# Substitutions in a nanobody designed against adenosylcobinamide kinase

The target was adenosylcobinamide kinase, a bacterial enzyme of vitamin B12 biosynthesis. The site was formed mainly by helices and loops, with both nonpolar and charged side chains. All structures and binding outcomes were computed by prediction, and none was measured experimentally.

Target sequence: MTPKLTLVLGGARSGKSTFAQQLAGKSNGKVLYIATARILDDEMERRVALHRASRPPSWTTLELPEKITTGLTDIQGVYDVILLDCVTMLLNESFLSLPEDADEIEMTESSEVAIEDLISAIQLHSSPWILVSNEVGMGIVPETLMGRVFRDVQGRANQRLAAMADEVFFITAGIPMKIK

Starting nanobody: QVQLQESGGGLVQAGGSLRLSCAASERASSVRIMGWFRQGPGKEREFAAAILRIGGRRYYADSVKGRFTISRDNDKNTVYLQMNSLKPDDTAVYYCAAAEGYNLLFLAQRDFYDYWGQGTQVTVSS

Structure prediction before any mutation:
């Protein structure tokens, strides 16, 4: 039985992306890989191409830093699994869309819009989804306003997505622990 | 590989100002964030300030906000830290750091930064 939604959580350098890619590869089918990092210049474009070359050539890659529902308009029902890496960068982009002097309320609202869009995309598409996201509950409190707000909104997003998910994995030191 | 060189450290009286510079090599085009960390006597190296290459958005640790200003000369691959209203507690070795990633969640974490300078001493006398 193929879960509709799988959430893969971990810290930096936990192996969460590697595990998620291995999990997506077990479908033996067509994989849609959604990269949420924005391409900012030619050097970044070159590195993205290298990362794409490290993945199976049969996978389709989309770079969608925002508005996932819109970006997937023509793709419904084509893929055996959709892998989004990562929810954290989606939130990152929502913060970068704001003025430098945006307050905590504005930052929170922008991140909520981004998460609602992702949830809508998942609900509108029949394909199974795998999401990669950062676990943030075990770290120290950041020394910046941006860091504190980001940690809070990331934690809330993870809770919402975990509640929706059929499976949740926590990756630590490259070892997956299924927690749901 | 990016190489970073700090300059501008020295001795200053409390309430005074200093301006630090950090020059990055010509191959710094892969860098998305440049920043400053500092390590006081007996303390861990801690975040002070960072600036994004594109857009120039700036971030500050609570301990320096309002007193320090980070800026960048886009044409020279150079980042500056203007330090005003200096206090004895600001005494530290100041390190320039650069990251190829731009994940703001990790902005204030040492392990996020890929490249480091050798450091420059700032001493604030009472």
């Amino acid at each position: 039985m193929t879960p509709k939604l799988t959430l893969v959580l971990g810290g930096a350098r936990s192996g969460k992306s590697t595990f998620a890619q291995q999990l997506a590869g077990k479908s033996n089918g067509k994989v849609l890989y959604i990269a949420t990092a924005r391409i900012l210049d030619d050097e970044m474009e070159r590195r993205v191409a290298l990362h794409r070359a490290s993945r199976p050539p049969s996978w389709t890659t989309l770079e969608l830093p925002e508005k996932i529902t819109t970006g997937l308009t023509d793709i419904q029902g084509v893929y055996d699994v959709i892998l989004l890496d990562c929810v954290t960068m989606l939130l990152n982009e929502s913060f970068l869309s704001l003025p430098e002097d945006a307050d905590e309320i504005e930052m929170t609202e922008s991140s909520e819009v981004a998460i609602e869009d992702l949830i809508s995309a998942i609900q509108l598409h029949s394909s199974p989804w795998i999401l990669v996201s950062n676990e943030v509950g075990m770290g120290i409190v950041p020394e910046t306003l941006m860091g504190r707000v980001f940690r809070d909104v990331q934690g809330r997003a993870n809770q919402r997505l975990a509640a929706m998910a059929d499976e949740v994995f926590f990756i630590t030191a490259g070892i997956p622990m299924k927690i749901k | 590989q990016v190489q970073l060189q700090e300059s501008g450290g020295g001795l200053v009286q409390a309430g005074g100002s200093l301006r630090l510079s950090c020059a990055a090599s010509e191959r710094a085009s892969s860098v998305r964030i440049m920043g400053w960390f500092r390590q006081g006597p007996g303390k861990e190296r801690e975040f002070a300030a960072a600036i994004l290459r594109i857009g120039g958005r700036r971030y500050y640790a609570d301990s320096v906000k309002g007193r320090f200003t980070i800026s960048r000369d886009n044409d020279k691959n150079t980042v500056y830290l203007q330090m005003n209203s200096l206090k004895p507690d600001d005494t530290a070795v100041y390190y320039c750091a650069a990251a190829e990633g731009y994940n703001l969640l990790f902005l204030a974490q040492r392990d996020f930064y890929d490249y480091w300078g050798q450091g420059t001493q700032v001493t604030v006398s009472s």

Residues were numbered sequentially along each chain, not by an antibody scheme. Every substitution was made in the binder, on the running best.

## 1. Arginine 58 to tyrosine and leucine 104 to methionine

In CDR2, Arg58 formed a salt bridge and a backbone hydrogen bond with target Glu100. In CDR3, Leu104 packed against target Asn92, Leu96, Met146 and Phe150, its backbone hydrogen-bonding to Asn92. With both substitutions, predicted binding deteriorated sharply versus the starting design. No reliable pose emerged, and neither change could be blamed individually.

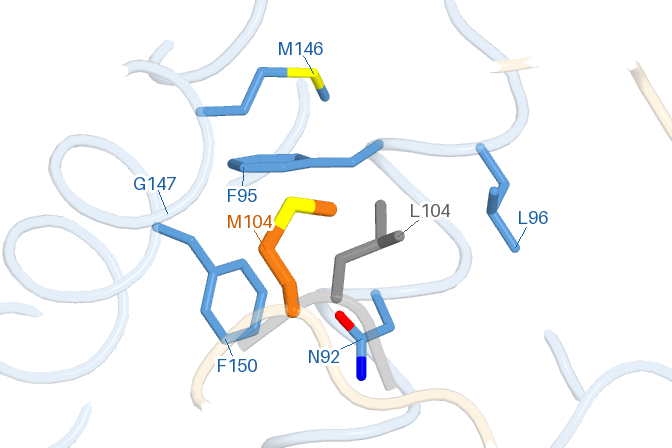
Leucine 104 to methionine near target Asn92, Leu96, Met146 and Phe150, with the old side chain gray, the new one orange and target residues blue. The close-ups each come from a single predicted structure, whose polar contacts are dashed; a bond that most other predictions lack is treated as absent in the text.

## 2. Tyrosine 102 to isoleucine

Tyr102 of CDR3 packed against target Leu40, Met44, Met89 and Leu96 and hydrogen-bonded to Asn92, Glu93 and the Arg38 backbone. The modelled result was a large loss relative to the running best. The variant could not be placed confidently, probably because isoleucine lacked both the ring's reach and its hydroxyl.

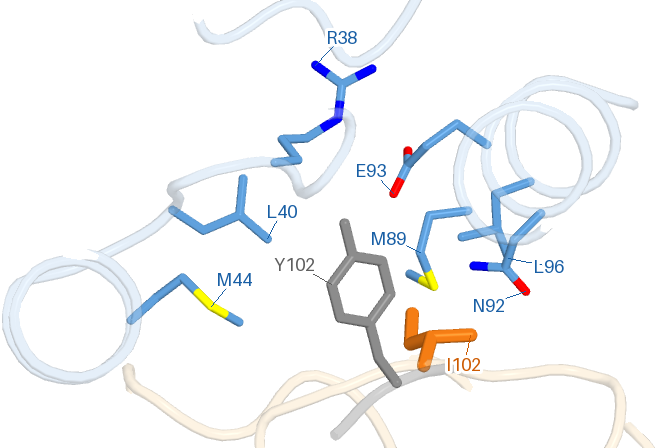
Tyrosine 102 to isoleucine among target Arg38, Leu40, Met44, Met89 and Glu93.

## 3. Serine 29 to isoleucine

Ser29 of CDR1 only grazed target Asp41 and Glu43. Were the binder to take on isoleucine, the expected result would be essentially no change in binding. Ile29 made no persistent contact, suggesting a peripheral position, and was not kept.

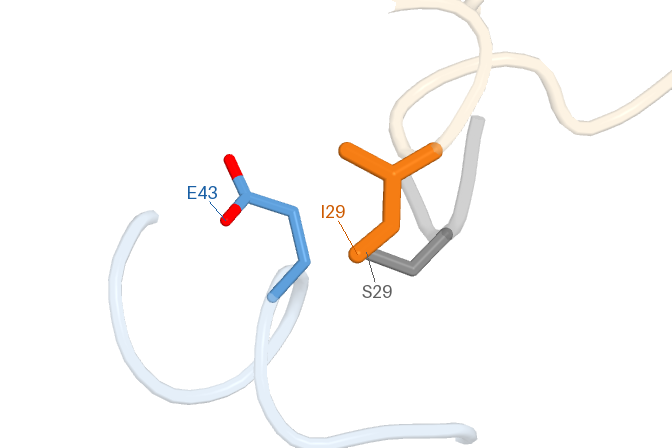
Serine 29 to isoleucine beside target Glu43.

## 4. Tyrosine 59 to histidine

Tyr59 of CDR2 rested against target Met146. With histidine, computed binding deteriorated versus the running best. His59 merely brushed target Thr144 and Met146, and binder Arg32 switched its salt bridge from target Asp41 to Glu93. The smaller, more polar ring may have covered the methionine less well.

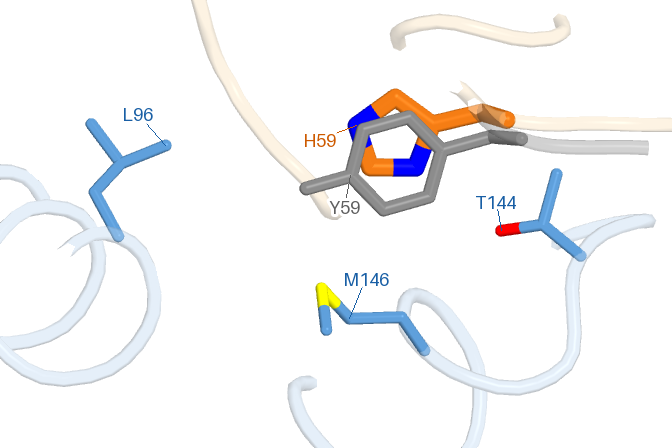
Tyrosine 59 to histidine near target Leu96, Thr144 and Met146.

## 5. Leucine 105 to valine

Leu105 of CDR3 sat against target Thr88, Asn134, Val136 and Phe150. Binding was modelled for the valine variant, and the result was a severe loss. Its placement was uncertain; the shorter, beta-branched side chain presumably could not fill this largely nonpolar pocket.

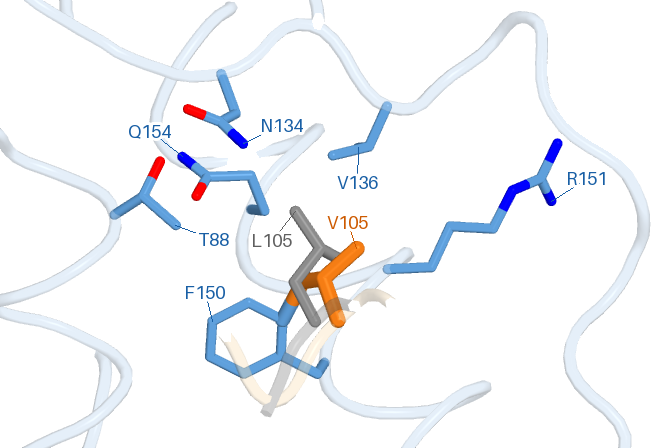
Leucine 105 to valine among target Thr88, Asn134, Val136 and Phe150.

## 6. Arginine 57 to tyrosine

Arg57 of CDR2 hydrogen-bonded to the backbone of target Leu96, Leu98 and Pro99 and packed against Leu96 and Glu100. Tyrosine was predicted to weaken binding greatly. No dependable complex was obtained. Arginine can donate hydrogen bonds to several carbonyls at a helix end, which a single hydroxyl probably could not replace.

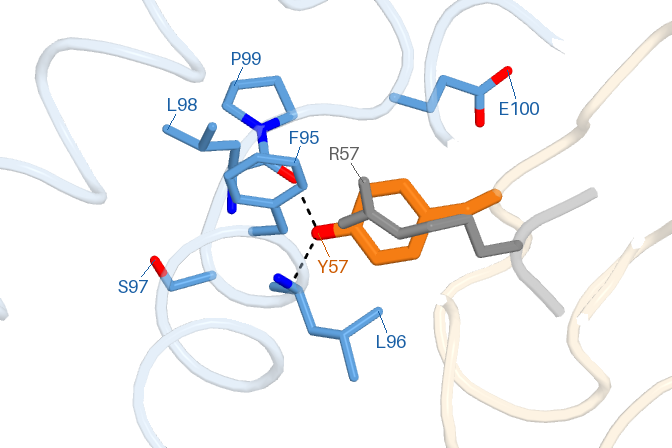
Arginine 57 to tyrosine beside the target segment from Phe95 to Glu100.

## 7. Alanine 108 to serine

Ala108 of CDR3 had no lasting contact with the target. With serine, predicted binding improved, and the variant became the running best. Ser108 lightly touched target Pro142 and Glu143, while binder Ile54 lost its packing against target Leu40. A small polar group may have suited this loop edge, but the contacts did not clearly explain the gain.

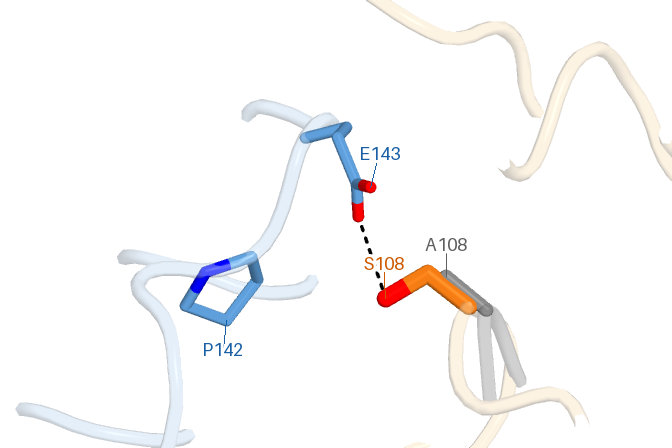
Alanine 108 to serine near target Pro142 and Glu143.

## 8. Tyrosine 59 to phenylalanine

Binder Tyr59 still lay against target Met146. For the phenylalanine variant, the computed result was a large loss relative to the running best. Phe59 preserved that packing, but binder Arg32 lost target Asp41 and Met44, and binder Arg57 lost its hydrogen bond to target Leu96. Both replacements of Tyr59 lacked its hydroxyl and disturbed Arg32 and Arg57, suggesting that the whole tyrosine helped seat the binder, although no target partner for the hydroxyl was seen.

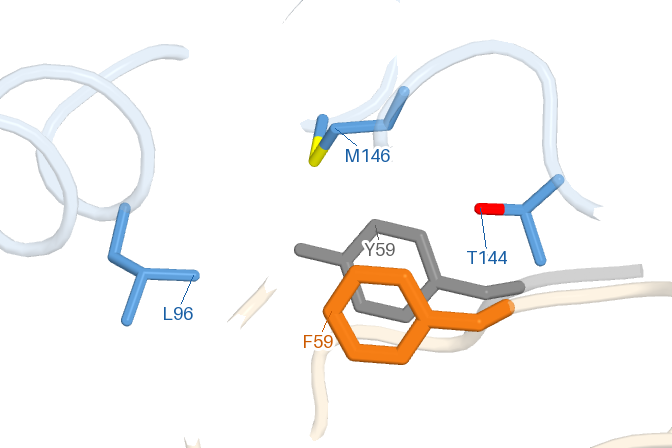
Tyrosine 59 to phenylalanine near target Leu96, Thr144 and Met146.

## 9. Phenylalanine 106 to glycine

Phe106 of CDR3 packed against target Ala12 and Asn134. Were it to become glycine, the expected result would be a steep loss of binding. The model found no convincing pose. Removing the ring probably sacrificed buried surface and loosened the loop.

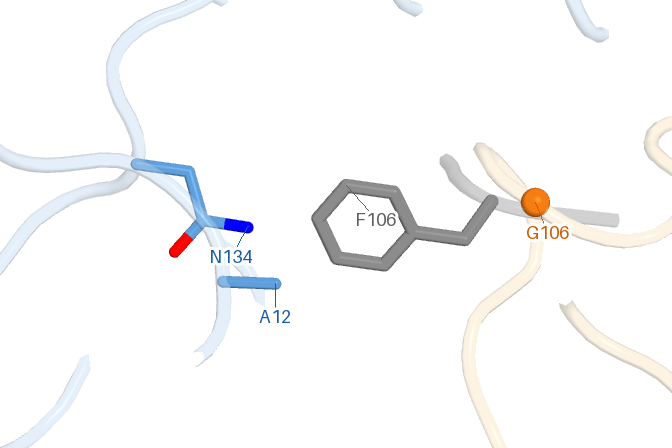
Phenylalanine 106 to glycine beside target Ala12 and Asn134.

## 10. Glycine 56 to aspartate and arginine 58 to lysine

In CDR2, Gly56 grazed target Glu100, which Arg58 held by a salt bridge and a backbone hydrogen bond. Predicted binding improved over the running best, and both substitutions were carried forward. Asp56 remained in marginal contact, and Lys58 kept only the backbone bond. The salt bridge therefore appeared dispensable, but the gain was unexplained and could not be assigned to either change.

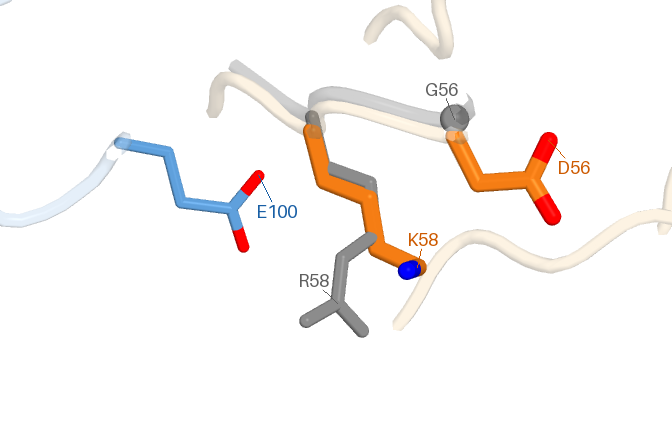
Glycine 56 to aspartate and arginine 58 to lysine beside target Glu100.

## 11. Leucine 105 to histidine

Binder Leu105 still occupied the pocket of target Thr88, Asn134, Val136 and Phe150. Modelling of the histidine variant showed a heavy loss relative to the running best. His105 retained only Val136 and Phe150, and binder Phe106 lost target Asn134. Together with the valine result, this suggested that the pocket selected for leucine's shape as well as its hydrophobicity.

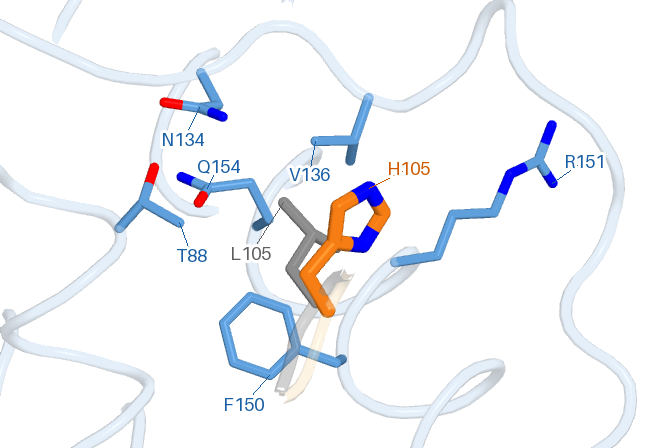
Leucine 105 to histidine among target Thr88, Asn134, Val136 and Phe150.

## 12. Arginine 32 to tyrosine

Arg32 of CDR1 formed a salt bridge with target Asp41 and packed against Met44. Tyrosine was predicted to improve binding and was kept in the running best. Tyr32 hydrogen-bonded to target Asp41 and the Met44 backbone and packed against Asp41, Glu43, Met44 and Arg47. Target Arg47 exchanged its salt bridge with binder Glu100 for hydrogen bonds to the backbones of binder Ser30 and Glu100. A neutral ring probably suited this mixed-charge surface by covering more of it without repelling Arg47.

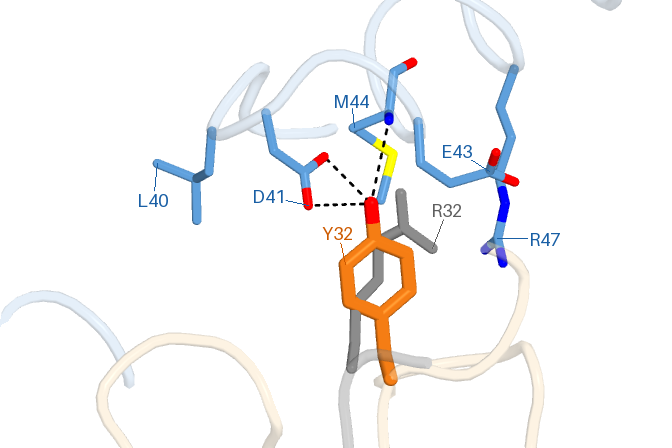
Arginine 32 to tyrosine near target Asp41, Glu43, Met44 and Arg47.

## 13. Arginine 53 to lysine

Arg53 of CDR2 formed a salt bridge with target Asp41. With lysine, computed binding held steady versus the running best. Lys53 made the same bridge, so either positive side chain seemed sufficient. Arginine was retained.

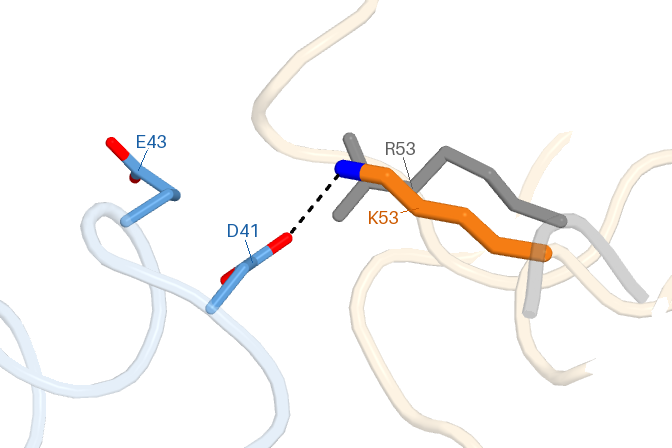
Arginine 53 to lysine near target Asp41 and Glu43.

## 14. Asparagine 103 to leucine and glutamine 109 to serine

In CDR3, Asn103 packed against target Met89, whereas Gln109 made no stable contact. The predicted result for the pair was parity with the running best, and neither was adopted. Leu103 additionally reached target Thr88 and Asn92, and Ser109 remained unengaged. Binder Tyr102, Leu104 and Leu105 lost contacts with target Arg38, Asn92 and Thr88, respectively, possibly offsetting the new packing.

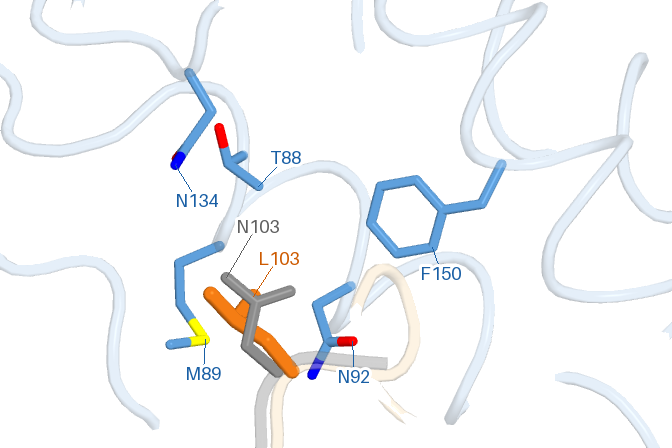
Asparagine 103 to leucine among target Thr88, Met89 and Asn92.

## 15. Asparagine 103 to leucine

Binder Asn103, lying against target Met89, was substituted alone. The expected result was no appreciable change in binding, and asparagine stayed. Leu103 again contacted target Thr88, Met89 and Asn92, while binder Tyr102 lost its bond to target Arg38 and binder Leu105 lost target Thr88 and Asn134. Extra bulk apparently redistributed contacts within a crowded loop, and Ser109 had probably mattered little.

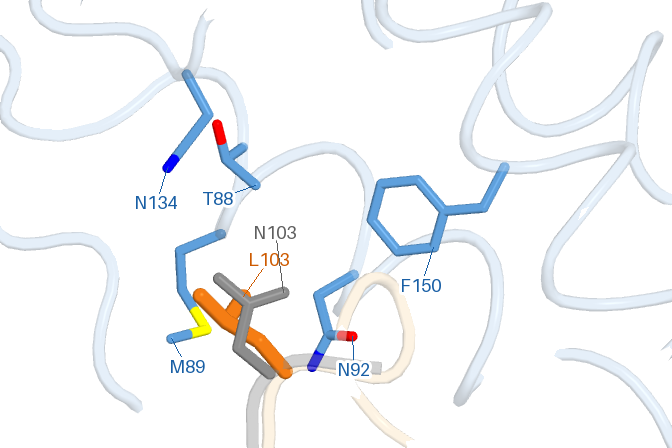
Asparagine 103 to leucine near target Thr88, Met89, Asn92 and Asn134.

## Final design and preferences of the target

The overall best came from round 12 and combined arginine 32 to tyrosine, glycine 56 to aspartate, arginine 58 to lysine and alanine 108 to serine. It had a confidently modelled interface and was predicted to bind far better than the starting design.

Final sequence: QVQLQESGGGLVQAGGSLRLSCAASERASSVYIMGWFRQGPGKEREFAAAILRIGDRKYYADSVKGRFTISRDNDKNTVYLQMNSLKPDDTAVYYCAAAEGYNLLFLSQRDFYDYWGQGTQVTVSS

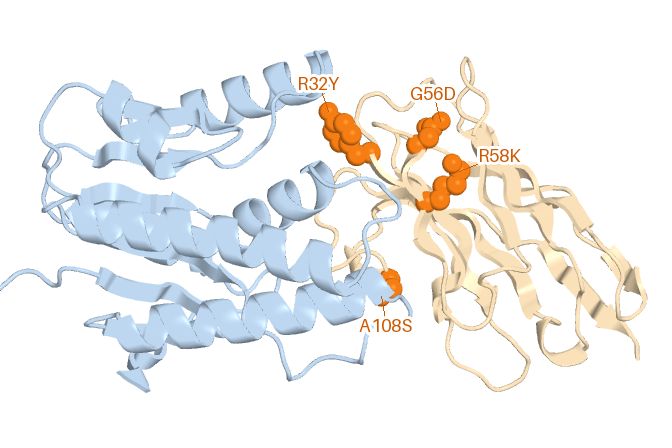
The final complex, with the target pale blue, the binder pale orange and side chains differing from the start as orange spheres.

The predictions favored a bulky, largely hydrophobic CDR3 core in the binder: Tyr102 for combined packing and hydrogen bonding, Leu105 in the pocket at target Val136 and Phe150, and Phe106 against target Ala12 and Asn134. Binder Leu104 also packed extensively but was never varied alone.

Around this core, they favored binder Arg57 donating hydrogen bonds to the target backbone, Tyr59 over target Met146 and Tyr32 between target Asp41 and Arg47. Small, polar Ser108 and the Asp56–Lys58 pair were also preferred, for less evident reasons. Binder position 53 accepted either arginine or lysine, and added hydrophobic bulk at 29 or 103 brought no predicted benefit.

The predictions argued against shrinking binder residues 102, 105 or 106, placing a polar ring at 105, or replacing Arg57 with an aromatic residue. They also disfavored altering Tyr59, even by removing only its hydroxyl.